Scientist: The target is the divalent-cation tolerance protein CutA: MSGLVTLYVTCADHAEAESIARHLVAQHLAACANIWGGITSVYRWQGGIETGREVALLLKTRADLIDEASAAIRARHSYDVPCIVAWPIVGGDGDYCDWVAAETRKG

The starting nanobody, numbered sequentially, is: EVQLVESGGGLVQTGGSLRLSCTASGSILIFLRMGWYRQVPGTQYELVAGIIRKGFEIYEDSVKGRFTISRDNAKNTLYLQMNSLKPEDTGMYYCAGLLKRGNNDSWGQGTQVTVSS

The two are predicted to dock like this:
């Protein structure tokens, strides 16, 4: 186990995703972010099923930062109940994983 | 359905200021986010400034420090104060609101901003 996670976040658009990404990286709550446009979301809304266009935001960080990172994301996210979930990174390139751990230390 | 109407555009010299207003036909508190967008010629709309219901403000890098978004919930009005205007700020400015996940649900008709040299 690498002790790392990818946080998967869906955002209303690229501007929201980038605003959140820049903040988390600047605060050392994530080492980096990937932003993936053009996702199609299917969800329940007011008794019906809706389809919307969203942007995926993937953040690489330490597992022990999940709660703090999630709170920071939530504070800047437009949705009342945003998608913020963690996927464990079970392994990876050693130099990359070391870099993620190093860049998520605040001091 | 809440309708949005922009006003306050016009012709201004470089270095000047304008204040855009967006008046809603009903409560703006229904929107998860409201924003000001400008149309890049020949392409798609770009967010200039946004404000989420929680109050956090989002700005495009090129306008940070020059533009300020604000809202008056009692008047159901969103504002964009535009200072230190530059020719590249010229464009059609639209007010928009997000009701649910995905793309904005409400758009105004736009107001033209023209910044002369």
């Amino acid at each position: 186990m690498s002790g790392l996670v990818t946080l998967y976040v869906t955002c209303a658009d690229h501007a929201e995703a980038e605003s959140i990404a820049r903040h988390l990286v600047a605060q050392h709550l994530a080492a980096c972010a990937n932003i993936w446009g053009g996702i199609t979301s299917v969800y329940r809304w007011q008794g019906g099923i809706e389809t919307g266009r969203e942007v995926a935001l993937l953040l690489k960080t330490r597992a022990d930062l999940i709660d703090e990172a999630s709170a920071a994301i939530r504070a800047r996210h437009s949705y009342d109940v945003p998608c913020i979930v963690a996927w464990p990174i079970v392994g990876g390139d050693g130099d990359y994983c070391d870099w993620v751990a190093a860049e998520t230390r605040k001091g | 359905e809440v309708q949005l109407v922009e006003s306050g555009g016009g012709l201004v010299q470089t270095g000047g200021s304008l204040r855009l207003s967006c008046t809603a036909s009903g409560s703006i508190l229904i929107f998860l986010r409201m924003g000001w967008y400008r149309q890049v010629p020949g392409t798609q709309y770009e967010l200039v400034a946004g404000i989420i219901r929680k109050g956090f403000e989002i700005y495009e890098d090129s306008v940070k420090g020059r533009f300020t978004i604000s809202r008056d919930n009692a008047k159901n009005t969103l504002y964009l104060q535009m200072n230190s205007l530059k020719p590249e700020d010229t464009g059609m400015y639209y007010c928009a609101g997000l009701l649910k996940r995905g793309n904005n649900d409400s758009w105004g008709q736009g107001t033209q901003v023209t910044v002369s040299s």

All structures and binding effects here are computed, not measured.

The first trial puts tyrosine in place of the binder's Gly102, whose backbone hydrogen-bonds to target Tyr79. Any binding penalty?

Colleague: Yes, a predicted penalty. The tyrosine lies against target Ser41, Tyr43, Gly52 and Glu54, but the Tyr79 bond disappears and binder Arg101 loses Tyr43. The ring probably displaces the CDR3 loop.

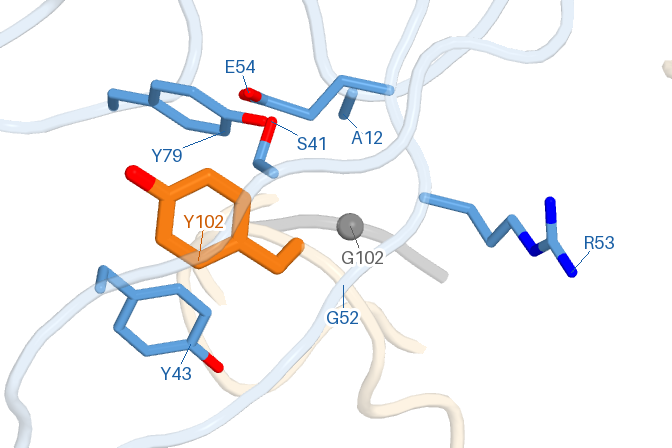
Tyrosine (orange) in place of Gly102 (gray), with target residues including Tyr43 and Tyr79 in blue. In every panel, a dashed line is a polar contact in that particular model; the discussion ignores those that don't recur across predictions.

Scientist: Binder Lys100 touches target Trp45 and Glu50, while binder Arg101 engages target Tyr43, Tyr79 and Val81. Is tyrosine in place of both an upgrade?

Colleague: No, a predicted downgrade. Tyr100 keeps only Trp45, while Tyr101 reproduces the arginine's contacts, so the cause is unclear.

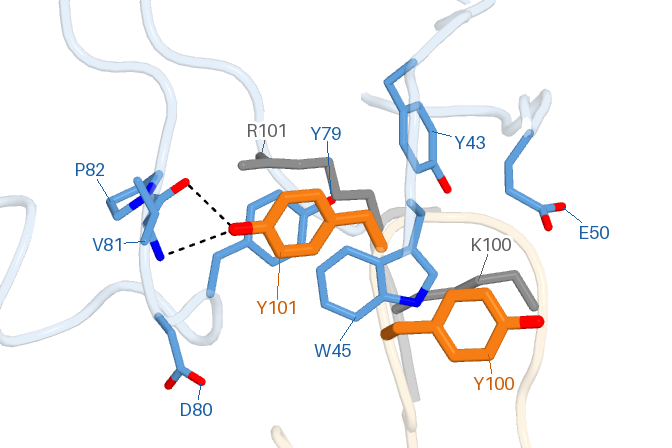
Tyrosines in place of Lys100 and Arg101, with target Tyr43, Trp45 and Tyr79.

Scientist: Is tyrosine in place of Lys100 alone bad news for binding?

Colleague: No, the prediction is good news, and this becomes the running best. Tyr100 rests against target Tyr43 and Trp45, aromatics that plausibly suit another ring. That implicates Tyr101 in the previous setback.

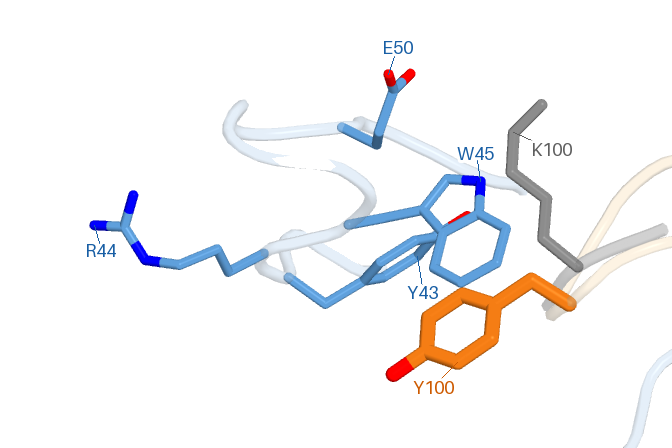
Tyrosine in place of Lys100, with target Tyr43, Trp45 and Glu50.

Scientist: Next come tryptophan in place of Leu32, tyrosine in place of Arg53, leucine in place of Phe56 and aspartate in place of Leu98. On the target, the original leucines graze or touch Tyr79, the arginine pairs with Asp80, and the phenylalanine meets Arg76. Any penalty?

Colleague: Yes, a large predicted one, with no reliable binding arrangement. Losing the salt bridge may contribute, but no substitution is isolated.

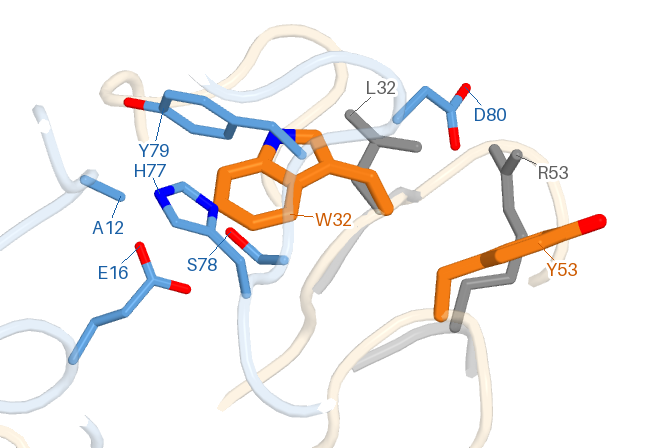
Tryptophan in place of Leu32 and tyrosine in place of Arg53, overlaid on the earlier pose with target Tyr79 and Asp80.

Scientist: Binder Ile52 contacts target Arg76 and Ser78, and binder Ile58 contacts target Ala15 and Glu16. Is tyrosine in place of Ile52, with leucine in place of Ile58, an upgrade?

Colleague: No, a steep predicted downgrade, and the binder's placement becomes uncertain. Tyrosine may be too bulky here, though leucine could share the blame.

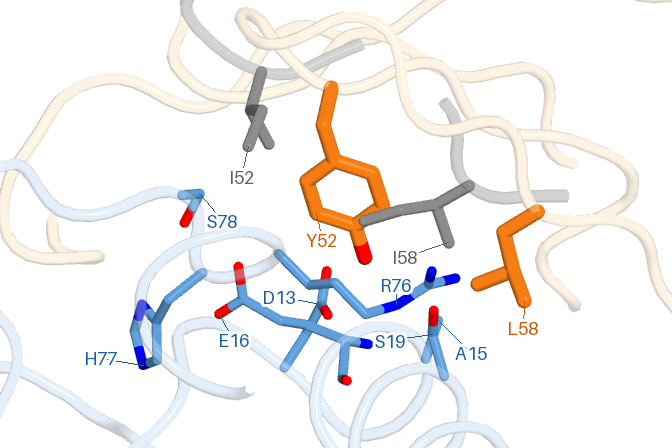
Tyrosine in place of Ile52 and leucine in place of Ile58, with target Ala15, Arg76 and Ser78.

Scientist: Take valine in place of Arg101, which hydrogen-bonds to target Tyr43 and Val81, and glutamine in place of Asn103, which grazes target Arg53. Bad news?

Colleague: Yes, very bad news for predicted binding, with no dependable pose. Short, branched valine probably cannot match arginine's reach, but its effect isn't separated from glutamine's.

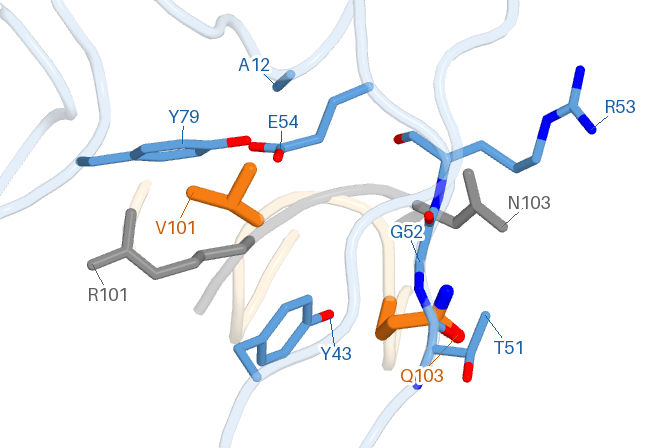
Valine in place of Arg101 and glutamine in place of Asn103, overlaid on the earlier pose with target Tyr43 and Arg53.

Scientist: Now isoleucine in place of Leu32, serine in place of Ile52, glutamate in place of Asn103 and proline in place of Asn104. Only Ile52 has substantial contacts, with target Arg76 and Ser78. Any penalty?

Colleague: None; it's a predicted bonus, and all four enter the running best. Ile32 meets target Tyr79, Ser52 keeps target Ser78, and the others make little or no contact. Binder Phe56 gains target Ala75, while framework contacts with target Ala15 and Arg22 disappear. The binder may settle differently, but the credit can't be divided.

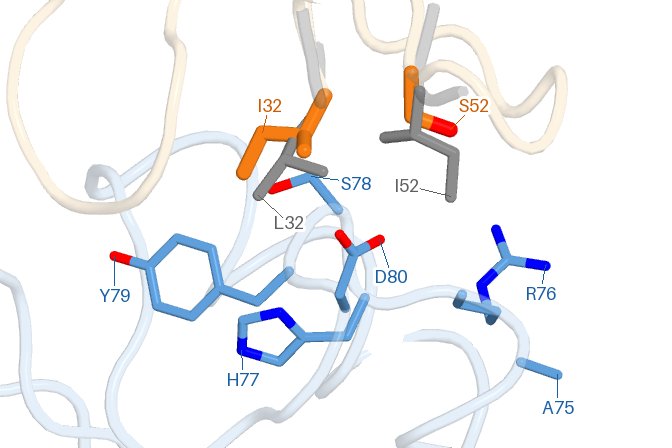
Serine in place of Ile52 and isoleucine in place of Leu32, with target Ser78 and Tyr79.

Scientist: Consider threonine in place of Ser52, isoleucine in place of Glu57, alanine in place of Tyr100 and asparagine in place of Glu103. Serine touches target Ser78, tyrosine spans target Tyr43 and Trp45, and the glutamates touch little. An upgrade?

Colleague: No, a large predicted downgrade. Threonine retains Ser78, but alanine reaches only Trp45. Losing the aromatic ring is a plausible, unproven cause.

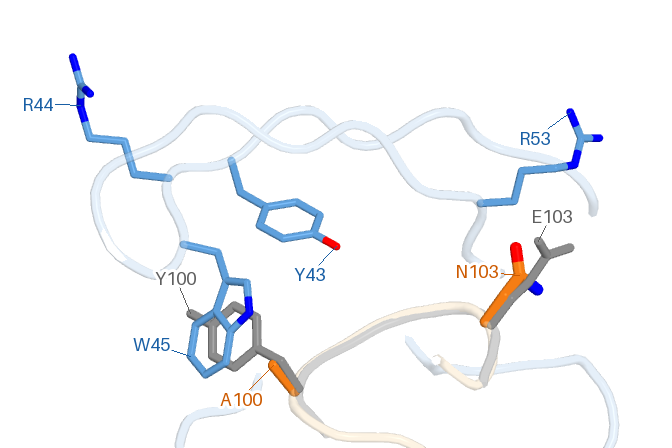
Alanine in place of Tyr100 and asparagine in place of Glu103, with target Tyr43, Trp45 and Arg53.

Scientist: Binder Lys54 hydrogen-bonds to the target backbone at Arg74, His77 and Tyr79. Is tyrosine in place of Lys54 bad news, together with tryptophan in place of Tyr100 at the aromatic patch?

Colleague: Yes, predicted binding is far worse. Trp100 keeps both aromatic partners and adds target Val81, but Tyr54 merely brushes target Asp80. Lysine's amine suits the backbone carbonyls at a helix end, so its loss is the likelier cause.

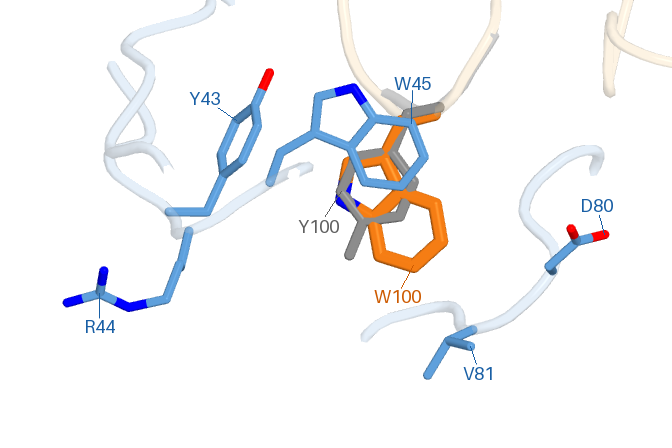
Tryptophan in place of Tyr100, with target Tyr43, Trp45 and Val81.

Scientist: Any penalty from phenylalanine in place of Arg101, which lies against target Tyr43 and Tyr79 and bonds to the backbone of target Val81?

Colleague: Yes, a heavy predicted penalty. Phenylalanine touches both tyrosines but cannot make that hydrogen bond. Tyrosine keeps the bond and still falls short, so arginine's charge or shape probably matters too.

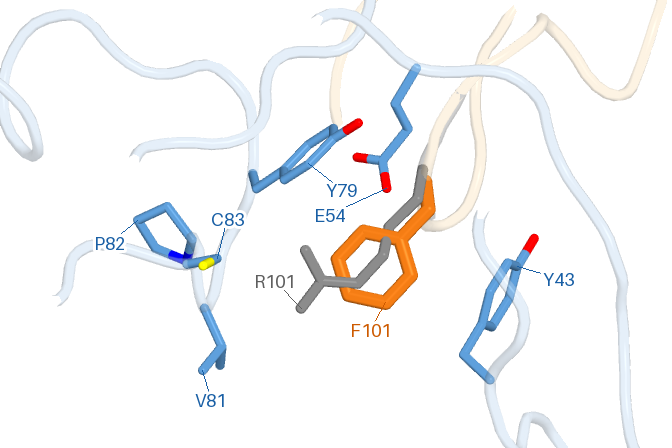
Phenylalanine in place of Arg101, with target Tyr43, Tyr79 and Val81.

Scientist: Try valine in place of Ile32, which touches target Tyr79, and glycine in place of Ile58, which covers target Ala15, Glu16 and Ser19. An upgrade?

Colleague: Yes, a predicted upgrade, and both join the running best. The new residues hardly reach the target, and binder Lys54 loses its Tyr79 bond. However, binder Arg33 gains a salt bridge to target Glu16 and a hydrogen bond to target Ser78. Trimming its neighbours may give it room.

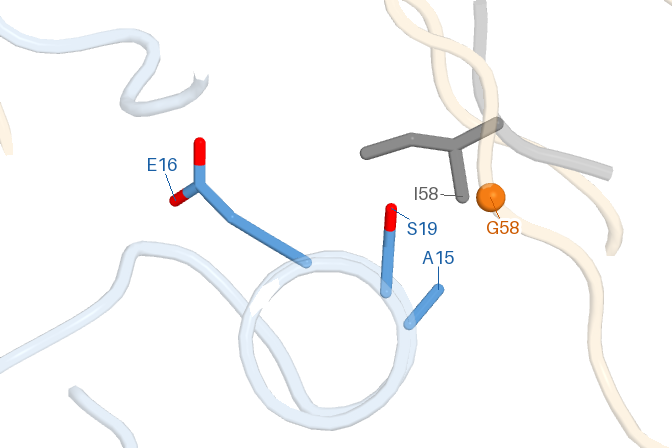
Glycine in place of Ile58, with target Ala15, Glu16 and Ser19.

Scientist: Is glycine in place of Phe56, which leans on target Arg76, bad news?

Colleague: Yes, the prediction is bad news. Glycine makes no lasting contact, although binder Lys54 regains target Tyr79. The ring against arginine apparently provides useful packing.

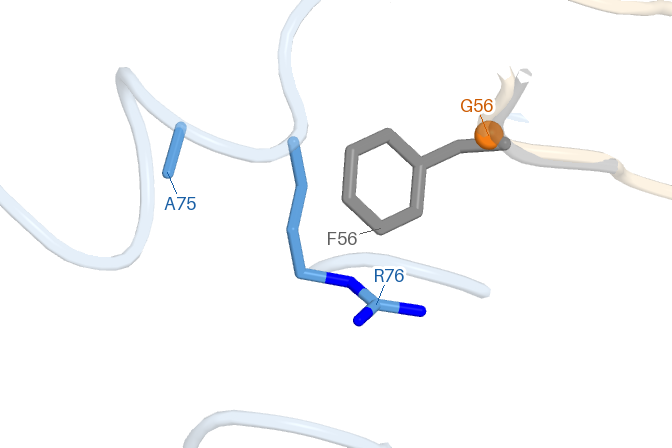
Glycine in place of Phe56, with target Ala75 and Arg76.

Scientist: Any penalty from glutamine in place of Arg33, the partner of target Asp13, Glu16 and Ser78?

Colleague: Yes, a predicted penalty. Glutamine only skims those residues. Shorter and neutral, it loses both salt bridges, which likely explains the drop.

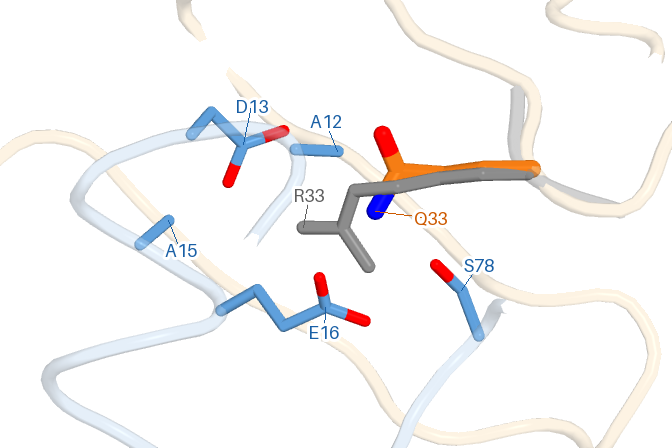
Glutamine in place of Arg33, with target Asp13, Glu16 and Ser78.

Scientist: What about histidine in place of Arg33 at that acidic patch, plus tryptophan in place of Lys54, which bonds to target Arg74 and His77? An upgrade?

Colleague: No, a severe predicted downgrade, without a trustworthy pose. Both substitutions exchange flexible, positive side chains for rings, probably disrupting two polar anchors.

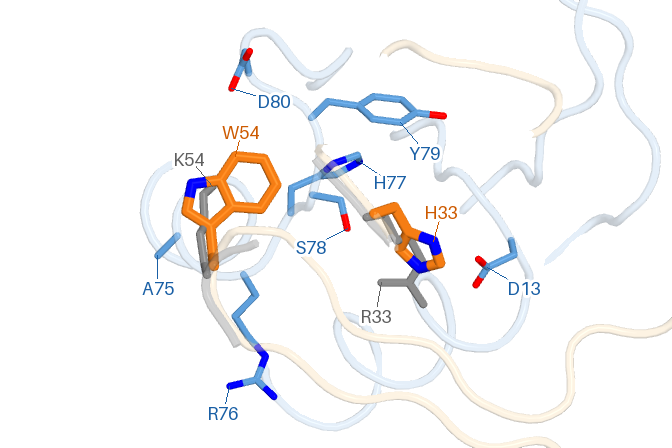
Histidine in place of Arg33 and tryptophan in place of Lys54, overlaid on the earlier pose with target Asp13 and His77.

Scientist: Is phenylalanine in place of Tyr100, against target Tyr43 and Trp45, bad news?

Colleague: No, neither good nor bad in the prediction, so the running best keeps tyrosine. Both contacts persist, suggesting that the hydroxyl is dispensable.

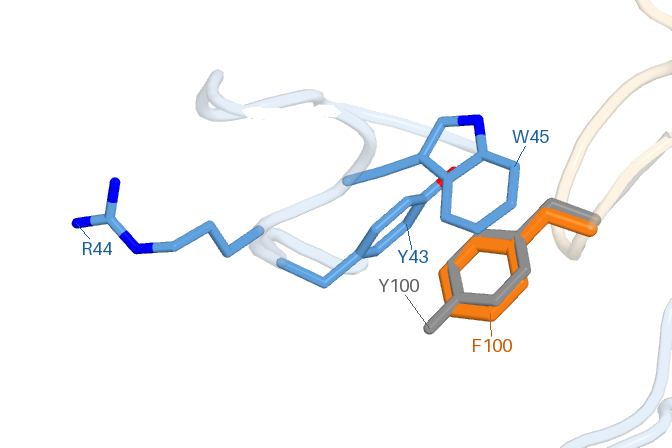
Phenylalanine in place of Tyr100, with target Tyr43 and Trp45.

Scientist: Any penalty from that same substitution plus threonine in place of Arg33, which bridges target Asp13 and Glu16?

Colleague: Yes, a large predicted penalty. Phe100 holds its contacts, but Thr33 only grazes target Ser78, and binder Lys64 loses its salt bridge to target Glu18. Since phenylalanine alone is neutral, replacing the arginine looks responsible.

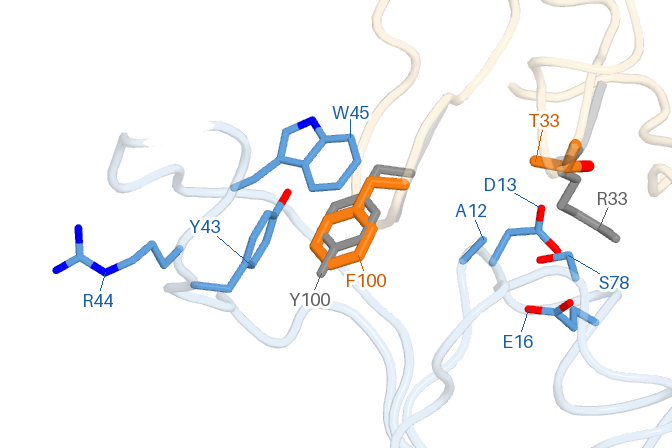
Threonine in place of Arg33 and phenylalanine in place of Tyr100, with target Asp13, Glu16 and Trp45.

Scientist: Take isoleucine in place of binder Arg53, leucine in place of both Phe56 and Tyr59, and aspartate in place of Gly102. Their respective target partners are Asp80, Arg76, Ala15 (faintly) and Tyr79. An upgrade?

Colleague: No, a major predicted downgrade, with no convincing placement. A lost salt bridge or a crowded CDR3 could contribute, but the effects can't be separated.

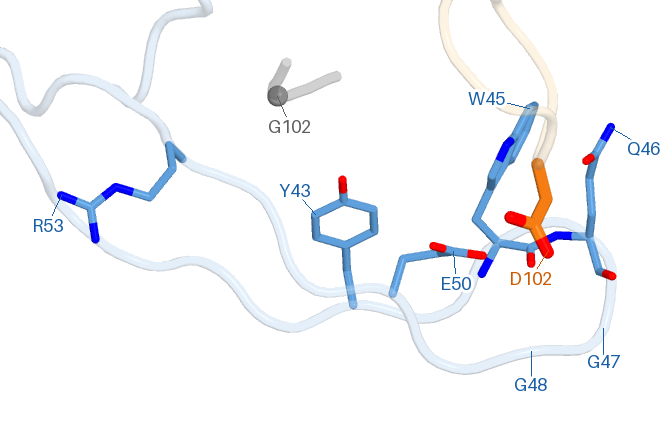
Aspartate in place of Gly102, overlaid on the earlier pose with target Tyr43, Trp45 and Glu50.

Scientist: Is asparagine in place of Glu103, which rests against target Arg53, bad news?

Colleague: No, predicted binding is about level, so glutamate stays. Asparagine touches target Gly52 and hydrogen-bonds to the backbone of target Arg53, apparently an even trade.

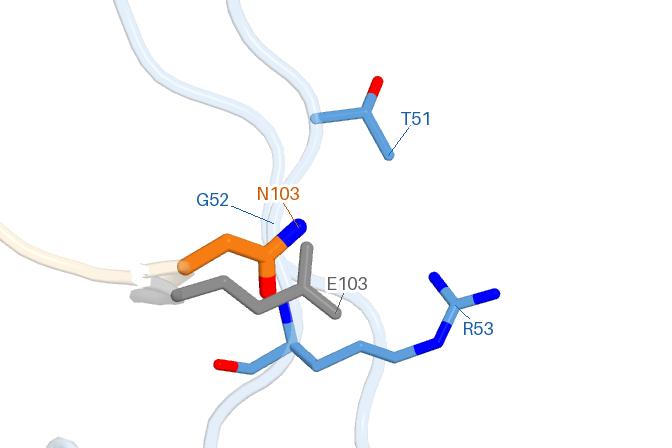
Asparagine in place of Glu103, with target Gly52 and Arg53.

Scientist: Which design is best overall?

Colleague: The one carrying Val32, Ser52, Gly58, Tyr100, Glu103 and Pro104, which has a confidently modelled interface and is predicted to be far better than the start: EVQLVESGGGLVQTGGSLRLSCTASGSILIFVRMGWYRQVPGTQYELVAGISRKGFEGYEDSVKGRFTISRDNAKNTLYLQMNSLKPEDTGMYYCAGLLYRGEPDSWGQGTQVTVSS

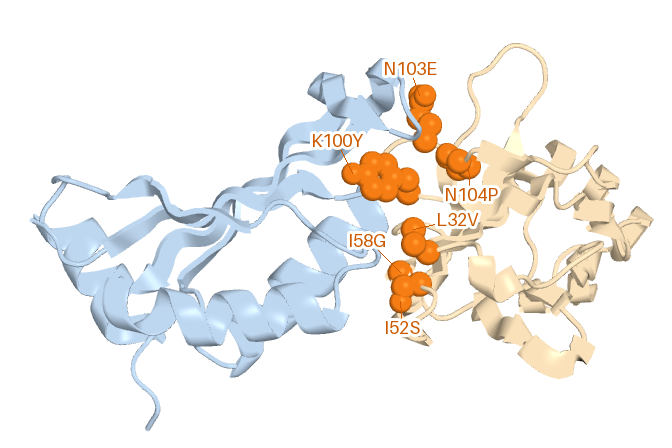
The final complex, with the target pale blue, the binder pale orange and changed side chains as orange spheres.

Scientist: So what does this target want?

Colleague: The predictions favor three positive binder anchors: Arg33 for target Asp13 and Glu16, Lys54 for the target backbone at Arg74 and His77, and Arg101 for target Tyr43, Tyr79 and Val81. Binder Arg53 also pairs with target Asp80, though neither it nor Lys54 is changed alone.

They also favor tyrosine or phenylalanine at binder position 100, against target Tyr43 and Trp45, and phenylalanine at 56, against target Arg76. Small residues at binder positions 32, 52 and 58 do well in combination, glycine suits 102, and 103 accepts glutamate or asparagine. Avoid trading the positive anchors for rings or short neutral side chains, or adding bulk at 102: a substitution's new contacts may cost its neighbours theirs.